# Substitutions in a minibinder against PhoB

The target is the phosphate regulon transcriptional regulatory protein PhoB from Candidatus Woesebacteria, possibly a single domain of it.

Target sequence: MEEDKKKTVLVIEDEIVLRDLIVEKLEETSVETIVASTAQEGELKIKEQHPSLILLDIMLPGGMNGFDLLEQLKRDPILKSIPVIVLTNLSTEHKTATEIGAIDYIVKSNISLDEVALKVKNHLQ

Starting minibinder, 87 residues: MARRLSKEEQAQIVLEIAGKYLEKFEEELERKAGSMSPEEIMREVFREMMREAGKEELSEEAQEMLVRTFIFDARYLARRWRRRRRR

The two are predicted to dock like this:
């Protein structure tokens, strides 16, 4: 018996213009998406829906940034297995993200949205 | 005839410009913070950024995205810089 379920990607990004474009690109590849605008909203959706991958911006409003969320996820014995790709404007936080446990670090200025979608798809295999 | 920039193309230009000037701001924090406040440095870098962005045919929405992106991220960099110096 074969189960053929769509993988779900959580996109945590507060910039609505960019978030909508990312979702559009991901859904072109048959990926199901969930969105959040804050780290707190993202945390709730991770616990409720257990996404297959998280695309995480570091710079998030609401007092809790993306590194705070990444640390919480990687300390949790169940949630730490969910791969996290950091997508950020900041070019100099790669070492911090990797040390906490992100599997990839993407600087928004260096990549097209098509390439973001490809990286996400490759990690969902 | 040249085609109008799509929403995606404009967002990409915004991200490229913001990334360039956030990097410059980070460098200037290290170089000038003893003689200028982070806020003064941010203001100078912001002016340079907007001058360069003015050479692009960006919609009002894209210009607003650029401003939001730079200001929000630059404030984070300034706070991080201050925390690191207190150690």

The site has a helical part, including target V17, L18 and K25, and a set of loops carrying E15, M59, N89, L90 and E93. The binder meets it with helices 1 and 3.

All structures and outcomes here are model predictions, not experimental results. Each step is compared with the baseline, the best design up to that point, and every substitution is in the binder.

## Step 1: R68A/R80F

Both arginines sit in helix 3, where R68 forms a salt bridge with target E15 and R80 with target E93. For binding, R68A/R80F is predicted to be highly detrimental. The variant cannot be placed reliably on the target. Losing both charge pairs is a plausible cause, though their shares cannot be separated. The baseline stays.

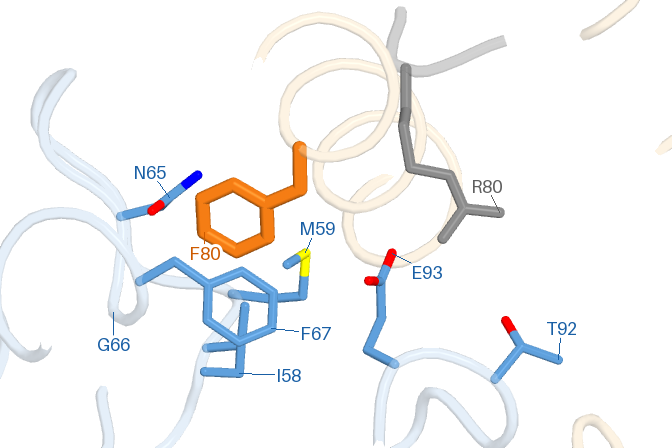
R80F laid onto the earlier pose near target F67, T92 and E93, with the old side chain gray, the new one orange and target residues blue. Dashes in these pictures mark polar contacts in a single prediction; the text goes by what most predictions agree on, which may be fewer bonds.

## Step 2: L15N/E16T

In helix 1, L15 rests against target L18 and K108, while E16 grazes target S109. If L15N/E16T were made, binding would probably be compromised. N15 keeps K108 but loses L18, suggesting that a polar amide suits this hydrophobic spot poorly, even though binder L22 now reaches target N89. The pair is dropped.

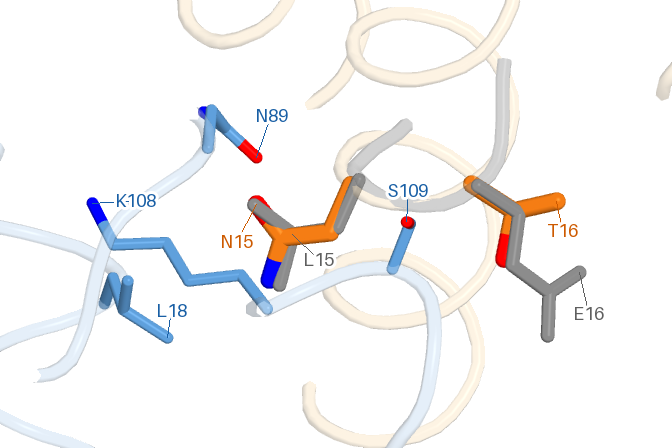
L15N/E16T with target L18, N89, K108 and S109.

## Step 3: G54A/A62F

Neither G54 in helix 2 nor A62 in helix 3 has a lasting contact with the target. G54A/A62F is expected to improve binding. F62 lies against target V17, probably burying more hydrophobic surface. A54 still makes no contact but may help by stabilizing its helix. Both enter the baseline.

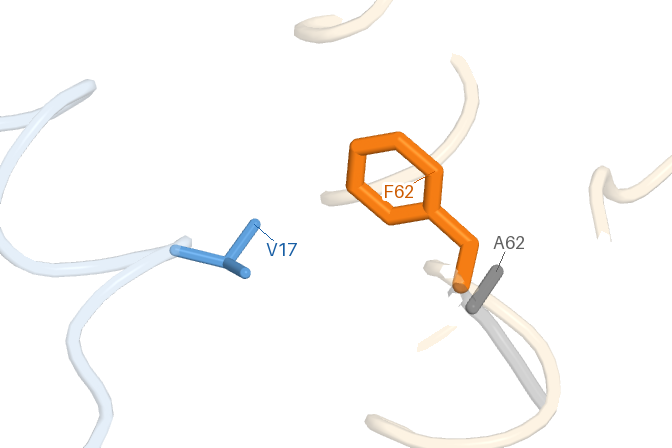
A62F with target V17.

## Step 4: E26D/Y76P

E26 in helix 1 brushes target T92. Y76 in helix 3 covers target M59 and L90 and hydrogen-bonds to E93. Once E26D/Y76P is introduced, the design is predicted to become a much weaker binder. D26 loses touch with the target, and P76 retains only M59. Proline removes the ring and probably distorts the helix, making it the likelier cause. Neither is kept.

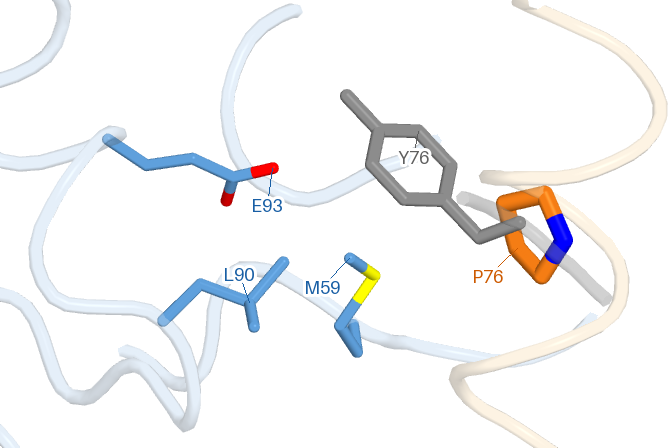
Y76P with target M59, L90 and E93.

## Step 5: E8Q/L15F

In helix 1, E8 forms a salt bridge with target K25 but lies near the like-charged D114, and L15 contacts target L18 and K108. Predicted binding after E8Q/L15F is weaker. Q8 hydrogen-bonds to K25 and touches target L113, while F15 keeps leucine's partners. The cost may come from the lost charge pair, the bulkier ring, or both. The baseline stands.

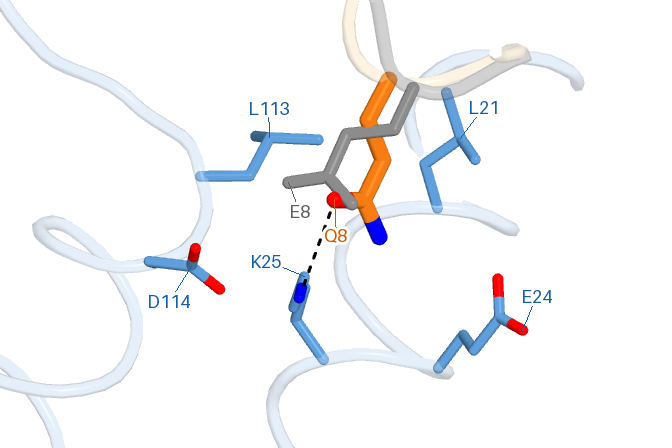
E8Q with target K25, L113 and D114.

## Step 6: F72K

F72 in helix 3 lies on the target loop at M59, L60 and P61. As far as binding goes, F72K is predicted to be about neutral. K72 forms salt bridges with target D14 and D57, stays against M59 and hydrogen-bonds to its backbone. These polar gains seem to offset the lost aromatic packing. The baseline keeps F72.

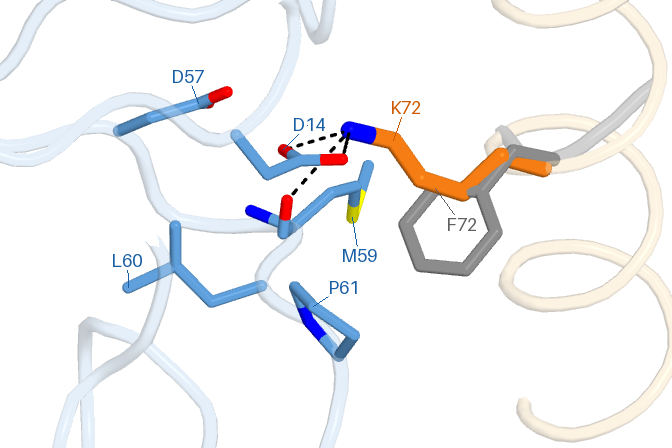
F72K with target D14, D57, M59, L60 and P61.

## Step 7: D73T

D73 in helix 3 touches target M59 and hydrogen-bonds to target N89. With D73T, binding would probably be severely compromised. No dependable bound arrangement emerges, so the reason is uncertain. Threonine lacks the carboxylate that can accept a bond from N89, and its branching is less suited to a helix. D73 stays.

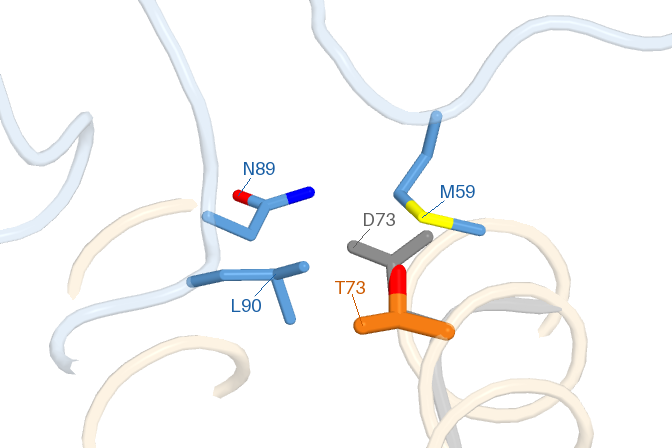
D73T laid onto the earlier pose, with target M59, N89 and L90.

## Step 8: E16Q/L77V

E16 is marginally in contact with target S109, and L77 in helix 3 leans on target L90. E16Q/L77V is expected to improve binding. Q16 and V77 only skim those same partners, so the local contacts do not explain the result. Elsewhere, binder M65 gains target L18, and binder Y76 trades target L90 for packing and a hydrogen bond with target N65. A small shift in seating may be responsible. Both substitutions are carried forward.

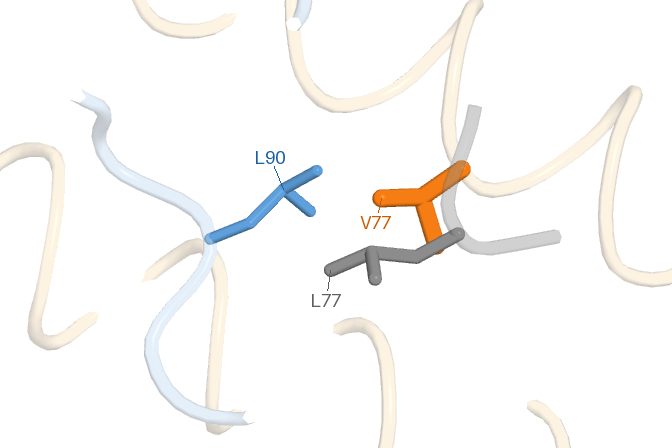
L77V with target L90.

## Step 9: A18I

A18 in helix 1 has no consistent partner on the target. With A18I in place, the design is modelled as a tighter binder. I18 reaches target N89, probably filling space that alanine leaves empty. Binder T69 also gains a hydrogen bond to target E15, while binder M65 loses target L18. A18I joins the baseline.

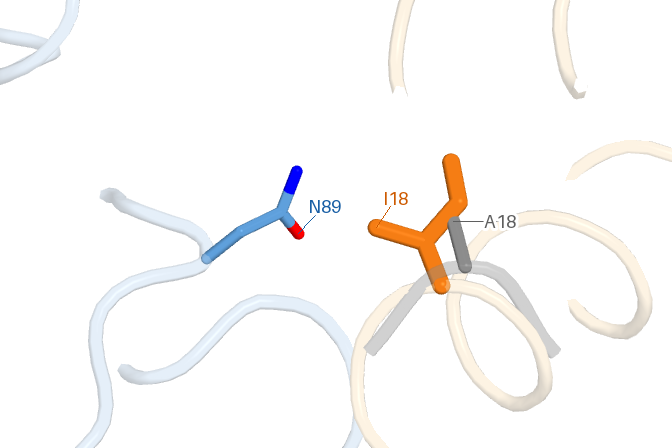
A18I with target N89.

## Step 10: M65F/Y76F

In helix 3, M65 sits against target E15 and V17, while Y76 touches target M59 and hydrogen-bonds to target N65. Computed binding after M65F/Y76F is about the same. F65 adds target L18. F76 loses the hydrogen bond but contacts target I58, M59 and N65, so extra packing may balance the missing hydroxyl. The baseline is unchanged.

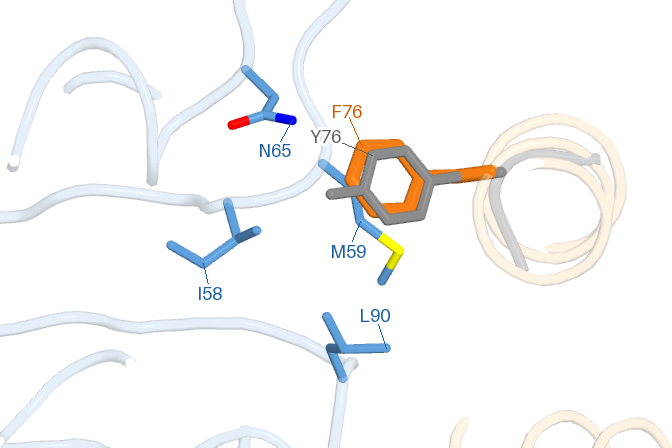
Y76F with target I58, M59, N65 and L90.

## Step 11: E26D

E26 makes only glancing contact with target L90 and T92. For binding, E26D is predicted to be roughly neutral. The shorter D26 has no stable contact, suggesting that these peripheral touches matter little. This also points toward Y76P as the problem in step 4, although the baseline differs. E26 is retained.

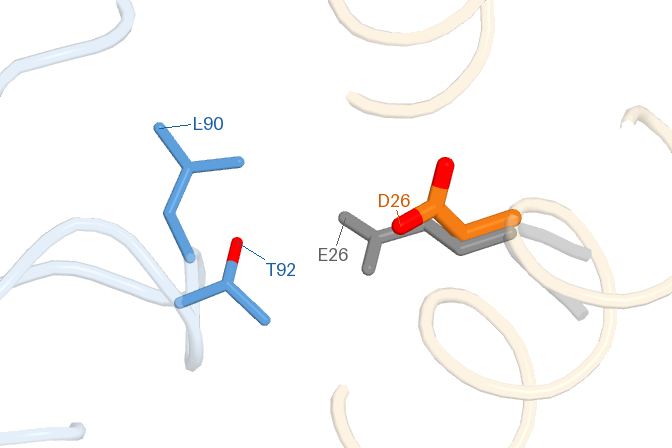
E26D with target L90 and T92.

## Step 12: R84A

R84, near the end of helix 3, forms a salt bridge with target E93. If R84A were made, binding would probably be largely untouched. A84 no longer engages the target. The bridge may be dispensable because binder R80 also pairs with E93. The baseline keeps R84.

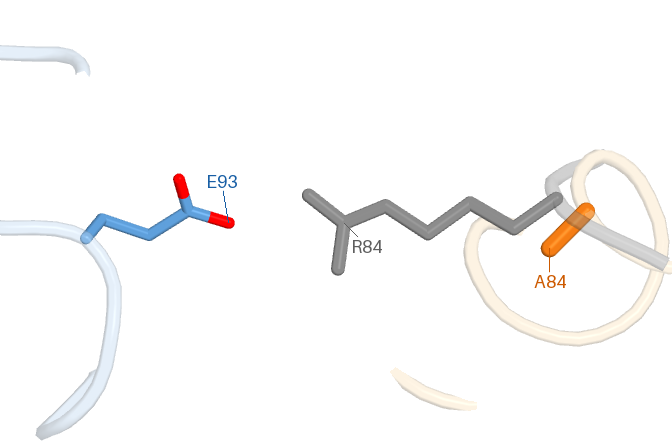
R84A with target E93.

## Step 13: M65K/Y76V

Binder M65 contacts target E15 and V17, and Y76 contacts target M59 and N65. M65K/Y76V is expected to weaken binding greatly. The variant has no reliable placement from which to read contacts. Lysine would put a charge beside hydrophobic V17, and valine is probably too short to replace the ring. The pair is discarded.

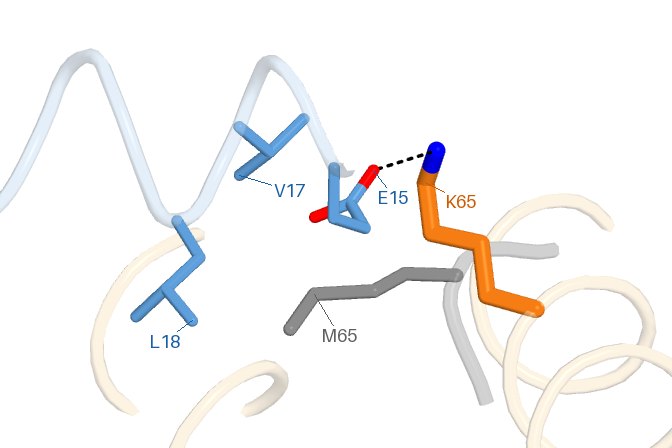
M65K with target E15, V17 and L18.

## Step 14: A11P/E26N

In helix 1, A11 just reaches target L21, and E26 grazes target L90 and T92. Once A11P/E26N is introduced, the design is predicted to bind far more weakly. P11 presses against L21, while N26 has no steady partner. Since step 11 tolerates losing the contacts at position 26, disruption of the helix by proline is the likelier explanation. Neither is adopted.

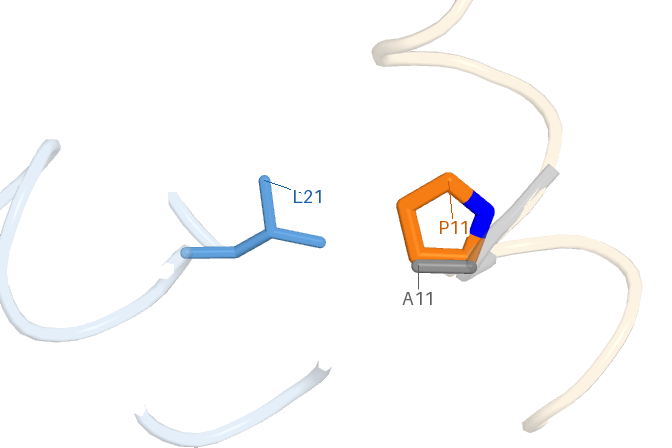
A11P with target L21.

## Step 15: D73Y

D73 lies against target M59 and holds its hydrogen bond to target N89. Modelled binding after D73Y is much weaker. Y73 contacts target M59, N89 and L90, but hydrogen-bonds to target D57 instead of N89. The hydrogen bonds from binder T69 to target E15 and from binder Y76 to target N65 disappear as others form. Together with D73T, this suggests that aspartate's bond to N89 helps seat helix 3 in a way that added contacts cannot replace. D73 remains.

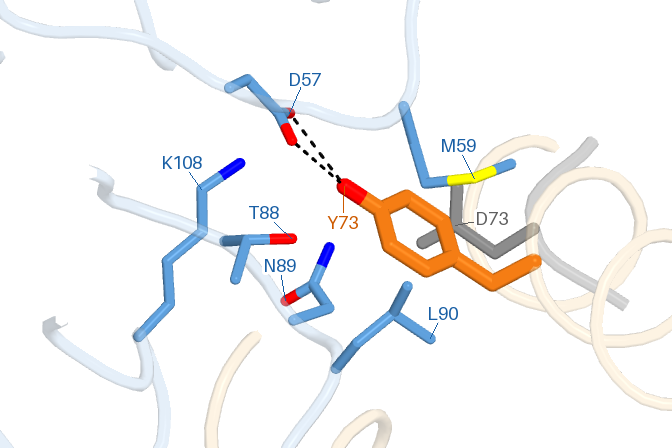
D73Y with target D57, M59, N89 and L90.

## Step 16: L15H/T69I

L15 rests on target L18 and K108, and T69 in helix 3 hydrogen-bonds to target E15. As far as binding goes, L15H/T69I is predicted to be strongly detrimental. H15 keeps both partners and bonds to target N89, while I69 touches E15 without a hydrogen bond. Binder Q12 and Y76 lose their bonds to target I111 and N65, though binder E26 gains one to target T92. A polar ring beside a leucine and a nonpolar group against a carboxylate may both be costly. The baseline holds.

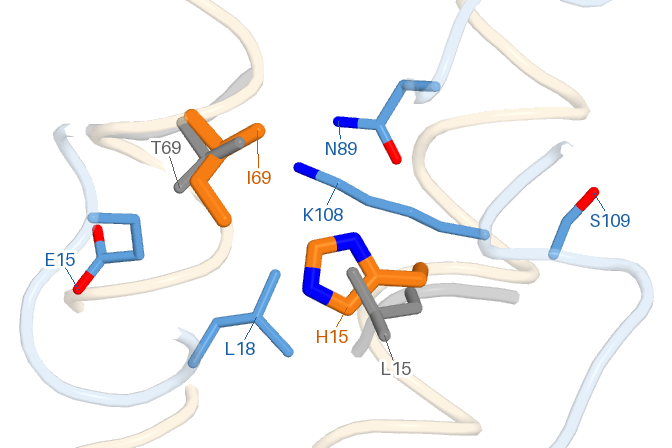
L15H/T69I with target E15, L18, N89 and K108.

## The resulting design: E16Q/A18I/G54A/A62F/L77V

The best design is the baseline set in step 9. It is predicted to bind far better than the start, with a confidently modelled interface.

Final sequence: MARRLSKEEQAQIVLQIIGKYLEKFEEELERKAGSMSPEEIMREVFREMMREAAKEELSEEFQEMLVRTFIFDARYVARRWRRRRRR

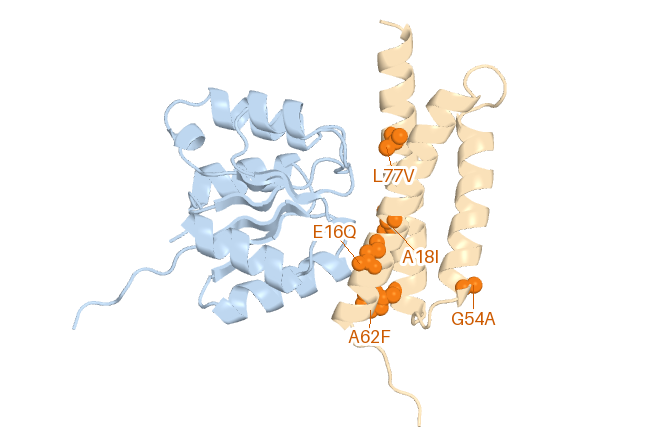
The whole final complex, with the target pale blue, the binder pale orange and side chains that differ from the start as orange spheres.

## What this target wants from a binder

On the target's helical patch of V17, L18 and L21, the predictions favor hydrophobic binder residues: L15, F62 and M65, with phenylalanine apparently acceptable at 65. Nearby, binder E8 pairs with target K25, and Q12 bonds to the backbone of target I111.

At target N89, they favor isoleucine at binder position 18 and aspartate at 73, both supported by single substitutions. Around target M59, they favor an aromatic ring at binder position 76, while 72 accepts either phenylalanine or a lysine that reaches the nearby acids. The favored design also meets target E15 with R68 and T69, and target E93 with R80, although these are changed only in paired substitutions. Binder positions 26 and 84 appear more forgiving.

The predictions argue against proline within the contacting helices, polar residues at 15 or 65, replacing D73, and removing R68 and R80 together.